The starting design is a 117-residue nanobody modelled against a largely helical, acidic patch of the recombination protein NinB from an unclassified Bradyrhizobium.

Target sequence: MGFALTIIRTQKDREEAMLWVTKAPIGTRIELRGPKRSKEQSDKMWAMLTDIVKAGKTINDRKLTTEEWKVVFLQALGHEPDVLPTLDGKGFFSLGYSSSKLSKEEMSDLIEYIYAWGAENSMVWSDPELASYQQMARR

Starting nanobody: QLQLVESGGGLVQAGGSMRLSCAASGSIFFRKMGWHRQAPGKQRELVAAIRILGTEYDDSVKGRFTISRDNTKNTVYLQMNSLKVEDTAVYYCARHPFGLRGRETYWGQGTQVTVSS

Computed backbone of the complex, before any changes:
Amino acid sequence: MGFALTIIRTQKDREEAMLWVTKAPIGTRIELRGPKRSKEQSDKMWAMLTDIVKAGKTINDRKLTTEEWKVVFLQALGHEPDVLPTLDGKGFFSLGYSSSKLSKEEMSDLIEYIYAWGAENSMVWSDPELASYQQMARR
Amino acid sequence: QLQLVESGGGLVQAGGSMRLSCAASGSIFFRKMGWHRQAPGKQRELVAAIRILGTEYDDSVKGRFTISRDNTKNTVYLQMNSLKVEDTAVYYCARHPFGLRGRETYWGQGTQVTVSS
């Protein structure tokens, strides 16, 4: 039985989802997520991460890739990394954090966290809208 | 512990205007802040929310209400214009969850807004 997905667009969809929950066997796992983040939000996040890399920012003198910066920021927001056991079963290693599963709200939190970090770390954003928000925050 | 204190509520005639204020005891700069309202016998509903990088409004108040903030005063405002009797409610300031580990919403005590016909 794999995985079932329902997107609630109408009241009928909501009622059908409730019926599925009612009929689900004990032990069924149910996950509710808000609306998925938009392409526009994702593009903005990657542009900001690219700006950080191009500005030469480091952590403990280590240069990071855009993917690594994403991981740092997601961890700071309390996201847990995906992990797998090692082949011998004696430890775990991280697969990192995925931003592709973030809701609109979670992606908004991430973008604003990166923005706030940038304000404290002398970032100049390539997006003119973000630059104007920085100027307004000074007041 | 964060405290949110609403003020500015009261009685106003339909068609009138009113400005609500919410003073926070700590910084709100990086936080999603919101105004919610609860009419008698109804559930509390989101009216407006503000982030650093944008605002959102319930459809019933778009064009009439404006949320704003003053980060130097740690204060959020709700400017309410063209008020209707249906806007009568207790209005609550809220600090919404941010990230996954801070999932608690903080609420103010509320301020009554009454719109008379």

Residues are numbered sequentially along each chain, without an antibody numbering scheme. In CDR1, Phe30 rests on target Ala116 and Lys32 pairs with target Glu105. In CDR2, Arg51 forms salt bridges with target Glu105, Asp109 and Glu112, while Ile52 and Leu53 lie against target Glu112 and Tyr115. CDR3 reaches from target Asp109 and Tyr113 across to Leu77 and the adjoining loop.

Every structure described here, like every gain, loss or neutral result, is a computational estimate and not a measurement. Each mutant is compared with the parent sequence, meaning the best design at that point.

With K32V, predicted affinity decreases. Binder Lys32 forms a salt bridge with target Glu105, whereas the valine mutant cannot be placed reliably on the target. A short, uncharged side chain cannot pair with the carboxylate, which probably accounts for the loss.

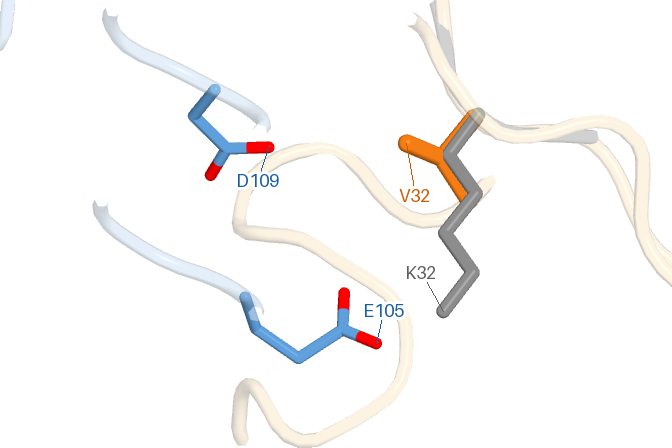
K32V is laid onto the parent pose near target Glu105 and Asp109, with the old side chain gray, the new one orange and target residues blue. Each close-up shows one of several predicted models, with close polar atoms joined by dashes; the description keeps to bonds found in a majority of the models.

H96S, in CDR3, makes the modelled interaction weaker. Binder His96 has no consistent contact with the target, and the mutant yields no dependable arrangement, so contacts do not explain the result. The histidine may help support the shape of its own loop.

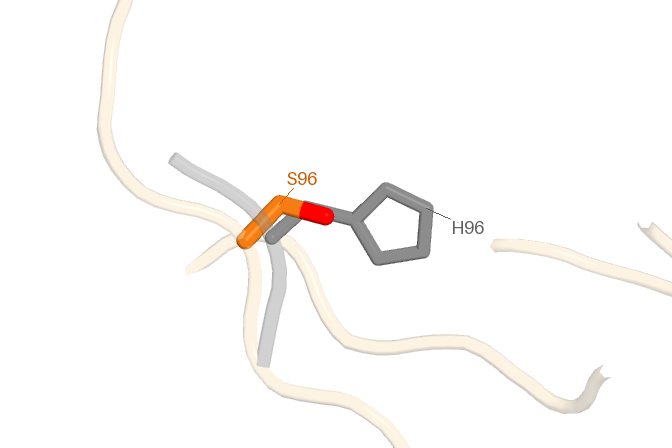
H96S is superimposed on the parent pose, with no target residue near enough to draw.

The CDR3 substitution L100V gives a predicted loss. Binder Leu100 makes a main-chain hydrogen bond with the backbone of target Leu77 and lies against Gly78 and His79. The valine mutant's position is uncertain, but a shorter side chain that branches next to the backbone may fit this loop less well.

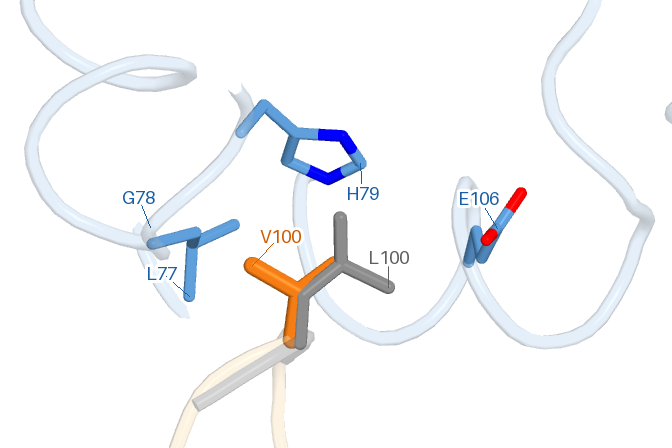
L100V is shown with target Leu77, Gly78, His79 and Glu106.

Predicted affinity rises with F98R, also in CDR3. Arginine lies against the same target residues as phenylalanine: Leu77, Asp109 and Tyr113. Its long stem may preserve the packing while its charge suits the acidic surroundings, although it forms no salt bridge. CDR2 adjusts too, and may contribute. Binder Ile52 gains packing and a backbone hydrogen bond with target Tyr133, while binder Leu53 meets target Lys44 and gives up its Tyr115 contact and its backbone hydrogen bond to Glu112. F98R is carried forward.

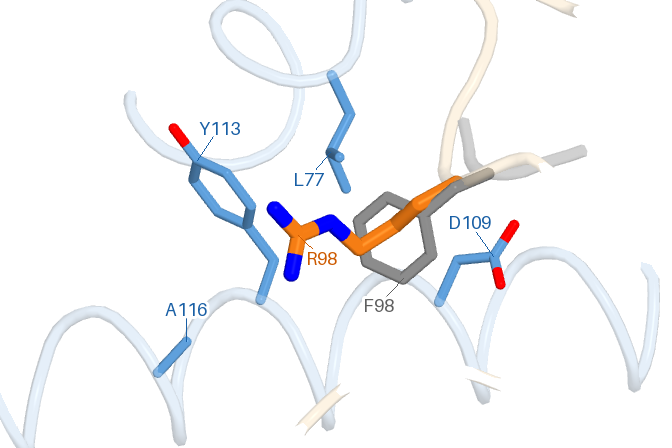
F98R is shown among target Leu77, Asp109, Tyr113 and Ala116.

R51S sharply reduces predicted binding. In the parent sequence, this CDR2 arginine pairs with target Glu105, Asp109 and Glu112 and presses against Ser108 and Glu112. The serine mutant has no trustworthy docking, probably because serine lacks both the reach and the charge to engage acids on successive helical turns.

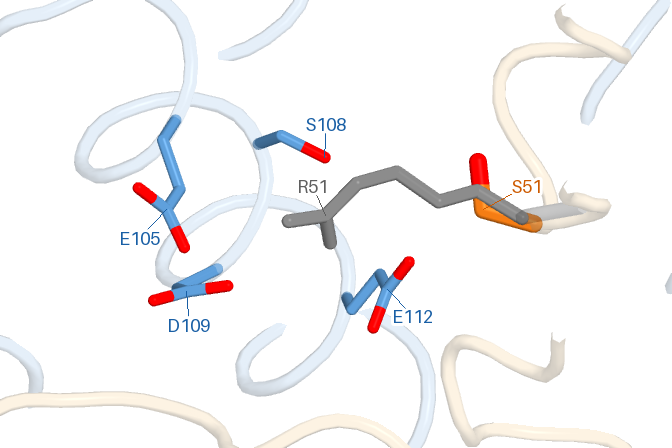
R51S faces target Glu105, Ser108, Asp109 and Glu112.

R51Q produces a large predicted loss. The salt bridges of binder Arg51 are removed, and no well-defined complex emerges. Glutamine is longer than serine and can donate hydrogen bonds, so the result suggests that neutral polarity is insufficient opposite this cluster of carboxylates.

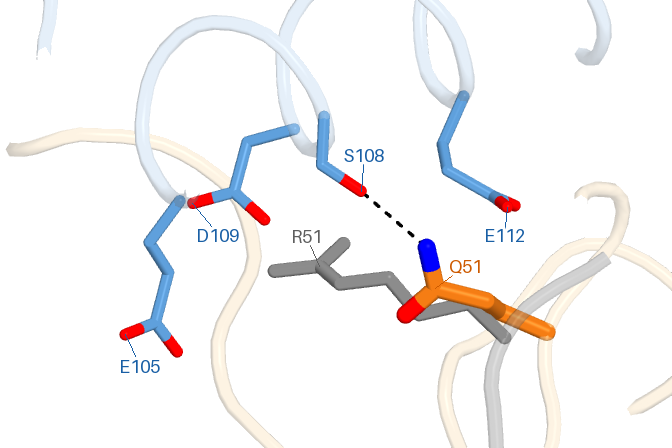
R51Q is drawn beside target Glu105, Ser108, Asp109 and Glu112.

For L100F, predicted affinity falls. Phenylalanine keeps the main-chain hydrogen bond with target Leu77 and the contacts with Gly78 and His79, and it also reaches Glu106. The contacts alone do not account for the decline, though a rigid aromatic ring may be a poor neighbour for this loop and the nearby acid.

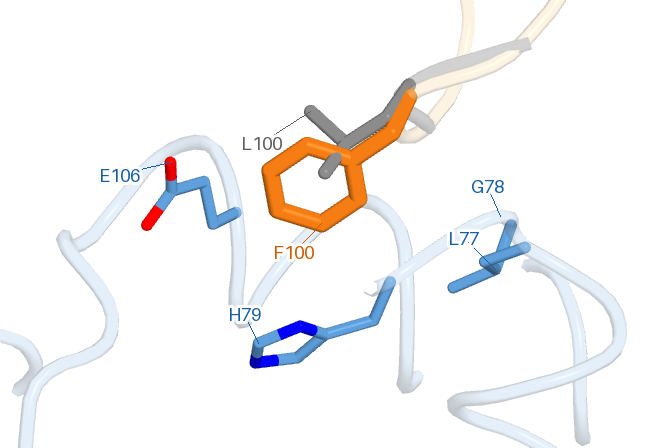
L100F appears with target Leu77, Gly78, His79 and Glu106.

L100G weakens the modelled interaction. Glycine retains the backbone bond with target Leu77 and adds one to His79, but the packing against Gly78 and His79 disappears. Binder Arg101 also loses a hydrogen bond to the backbone of target Gln75. Main-chain bonding apparently cannot make up for the missing side chain, and glycine may loosen CDR3.

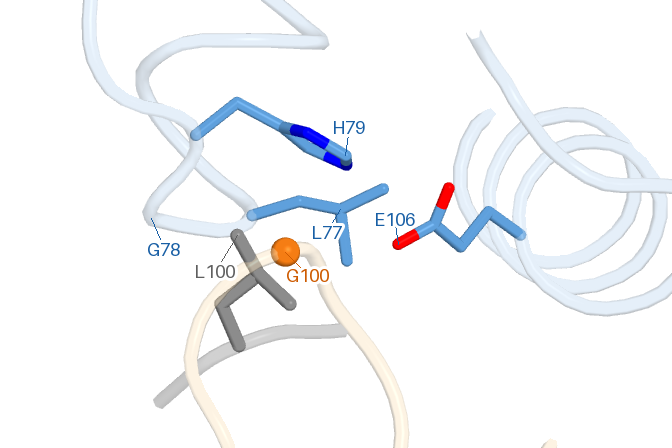
L100G is shown next to target Leu77, Gly78, His79 and Glu106.

With R31K, in CDR1, predicted affinity decreases steeply. Binder Arg31 only grazes target Glu112, yet the lysine mutant has no reliable placement. So slight a contact does not explain so large an effect. Because the charge is conserved, arginine's length or hydrogen-bonding geometry may be what matters.

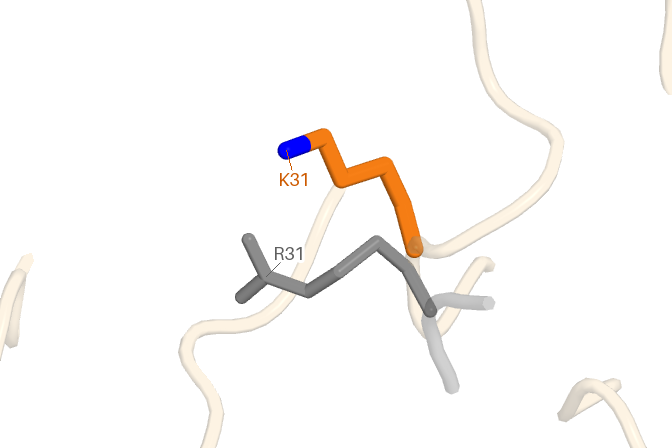
R31K is shown in close-up, with no target residue within drawing distance.

R51H makes the modelled interaction much weaker. The parent's salt bridges with target Glu105, Asp109 and Glu112 give way to an ill-defined complex. Histidine is shorter than arginine and mostly uncharged at neutral pH, which again points to a need for reach and positive charge.

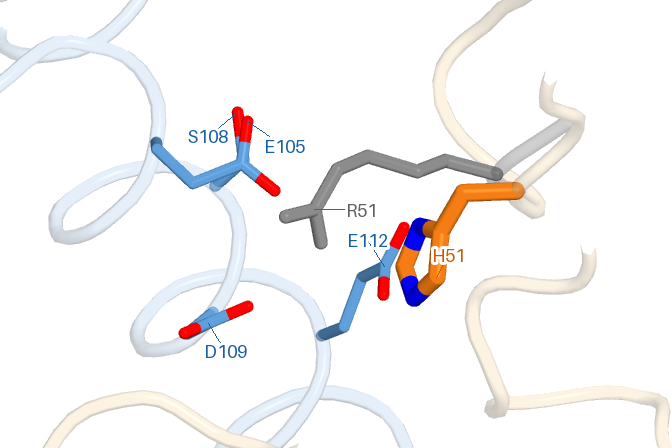
R51H is overlaid on the parent pose beside target Glu105, Ser108, Asp109 and Glu112.

The CDR2 substitution L53F improves predicted binding. In the parent sequence, Leu53 touches target Lys44, Glu129, Leu130 and Tyr133. Phenylalanine keeps Leu130 and Tyr133, trades the others for Ile111, Glu112 and Tyr115, and restores the backbone hydrogen bond to Glu112. Binder Ile52 loses its packing and hydrogen bond with target Tyr133. The larger ring probably fills the mostly hydrophobic space between these helical segments well enough to outweigh that cost. The parent sequence becomes L53F/F98R.

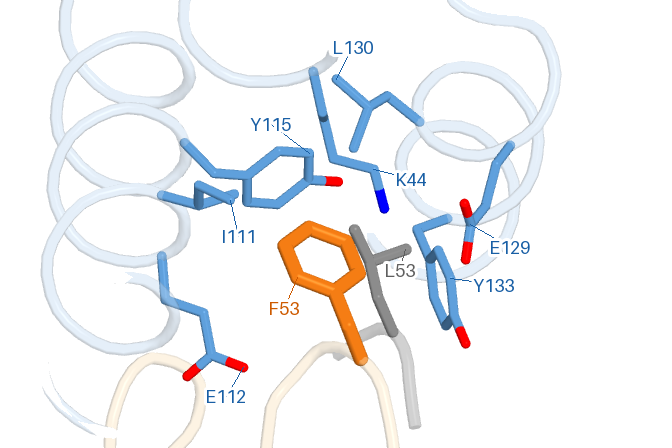
L53F is drawn with target Lys44, Ile111, Glu112, Tyr115, Glu129, Leu130 and Tyr133.

F53K lowers predicted affinity. Lysine abandons the ring's packing and the backbone bond to target Glu112, instead lying against Glu129 in a salt bridge that brings it near the like charge of target Lys44. Binder Ile52 regains contact with target Tyr133. An ion pair offset by nearby repulsion seems a poor exchange for hydrophobic burial, and Phe53 stays.

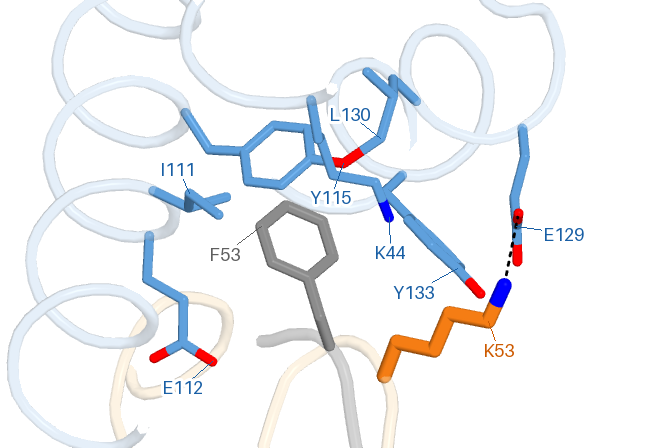
F53K is shown amid target Lys44, Ile111, Glu112, Tyr115, Glu129, Leu130 and Tyr133.

L100K leaves predicted binding essentially unchanged. Leucine in this parent contacts target His79 and Glu106, whereas lysine lies along Gly78 and His79 and forms a salt bridge with Glu106. Both make the backbone bond with target Leu77, and binder Arg51 gains a hydrogen bond to the main chain of target Glu105. Lysine's flexible stem probably stands in for leucine, with the new polar contacts giving little net benefit. Leu100 is retained.

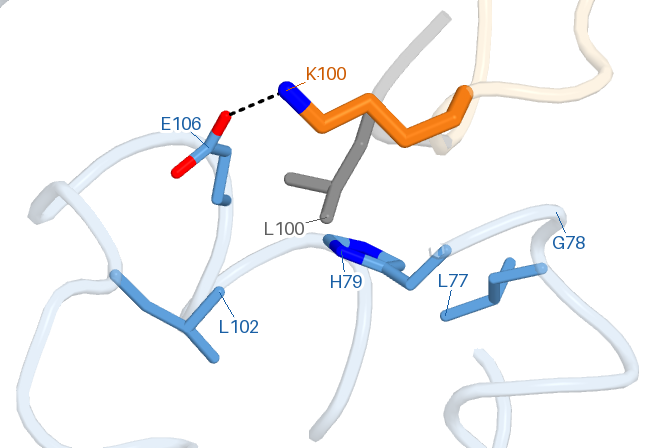
L100K appears beside target Leu77, Gly78, His79, Leu102 and Glu106.

F30L, in CDR1, brings a predicted loss. Binder Phe30 now spans target Tyr115, Ala116 and Ala119, but leucine falls short of Ala119, and binder Arg98 also loses contact with target Asp109. The small alanines likely leave a flat stretch of helix that a broad ring covers better.

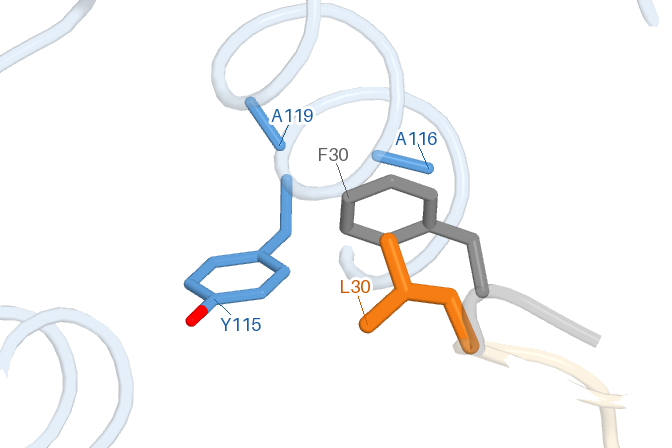
F30L is drawn against target Tyr115, Ala116 and Ala119.

With the neighbouring substitution F29R, predicted affinity increases. Binder Phe29 touches target Ala137, while arginine has no persistent partner, so direct contacts do not explain the gain. Added positive charge may complement the acidic site from a distance, or a polar residue may better suit this part of CDR1. F29R joins the parent sequence.

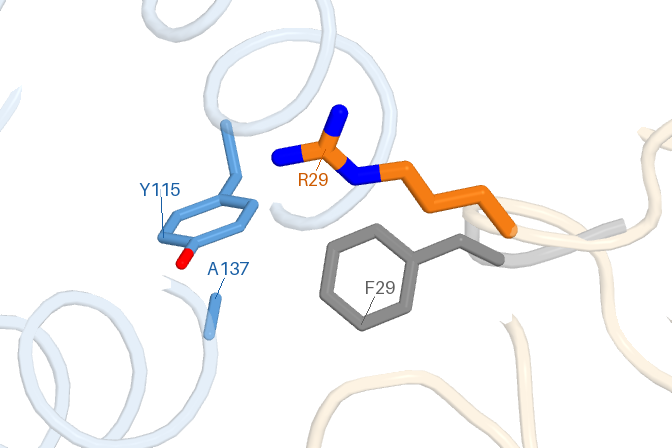
F29R is shown with target Tyr115 and Ala137.

R51Y causes predicted affinity to fall sharply. Tyrosine merely brushes target Glu112, where arginine pairs with Glu105, Asp109 and Glu112. Other binder residues rearrange: Lys32 gains a salt bridge with target Asp109, Arg98 leaves target Tyr113 and pairs with Glu112, and Phe53 makes a backbone hydrogen bond to target Tyr133. These contacts apparently cannot replace a positive charge at the centre of the acidic patch.

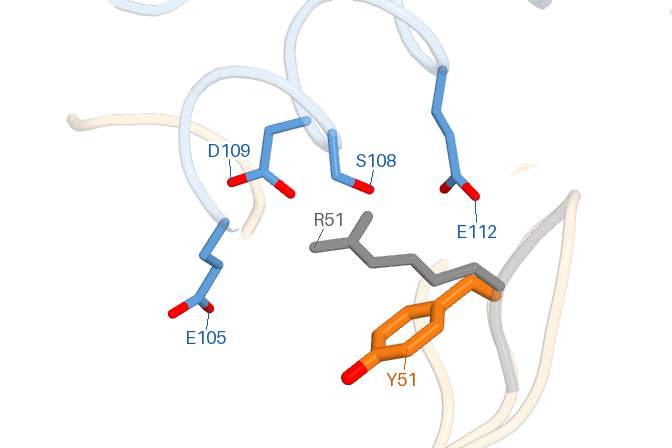
R51Y sits opposite target Glu105, Ser108, Asp109 and Glu112.

R101S, in CDR3, has about the same predicted affinity as the parent sequence. Binder Arg101 hydrogen-bonds to the backbone of target Ala76 and rests on Gly78. Serine makes only glancing contact with target Leu77 and Gly78, and binder Leu100 loses its own Gly78 contact. These peripheral interactions seem to contribute little, and the substitution is not kept.

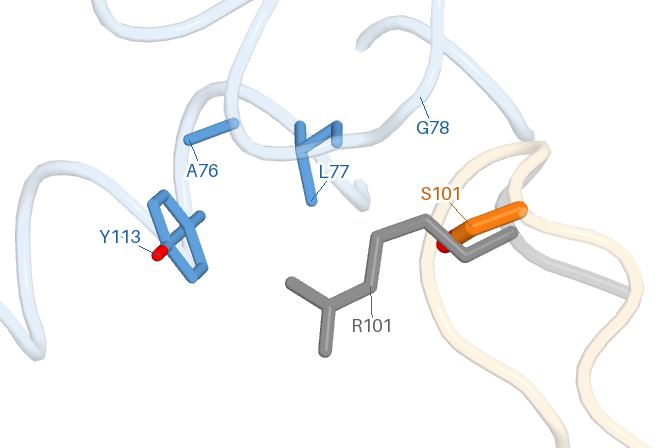
R101S is drawn near target Ala76, Leu77, Gly78 and Tyr113.

The best design in the series is F29R/L53F/F98R. Its predicted binding is greatly improved over that of the starting nanobody, although the modelled interface carries only moderate confidence.

Final nanobody: QLQLVESGGGLVQAGGSMRLSCAASGSIRFRKMGWHRQAPGKQRELVAAIRIFGTEYDDSVKGRFTISRDNTKNTVYLQMNSLKVEDTAVYYCARHPRGLRGRETYWGQGTQVTVSS

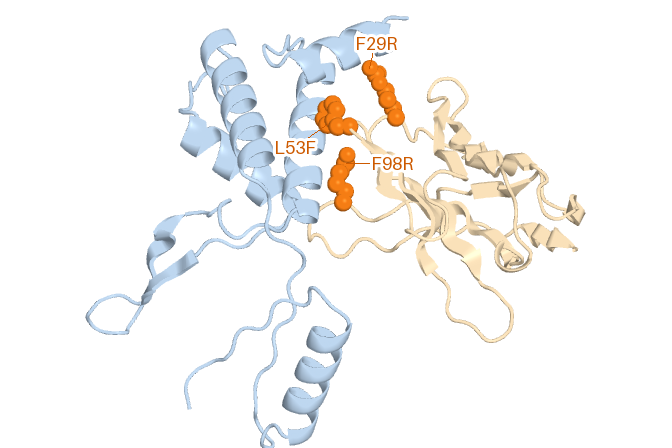
The whole final complex is shown with the target pale blue, the binder pale orange and the F29R/L53F/F98R side chains as orange spheres.

The predictions favor a binder that brings positive charge to the acidic helix and aromatic rings to the nonpolar surface beside it. Binder Arg51 is central, pairing with target Glu105, Asp109 and Glu112, with support from binder Lys32. Arginine is also preferred to phenylalanine at binder positions 98 and 29, even though the latter has no steady target contact. Phenylalanine is the favored residue at binder position 53, among target Ile111, Tyr115, Leu130 and Tyr133, and at position 30, over target Ala116 and Ala119. Binder position 100 bonds through its backbone to target Leu77 and does best with a fairly long, nonaromatic side chain such as leucine or lysine, while position 101 tolerates serine.

On the binder, the predictions disfavor neutral replacements for Arg51, valine at 32, leucine in place of either interface phenylalanine, lysine at 53, and valine, glycine or phenylalanine at 100. They also favor keeping Arg31 and His96, since replacing even these residues, with little or no target contact, reduces predicted affinity.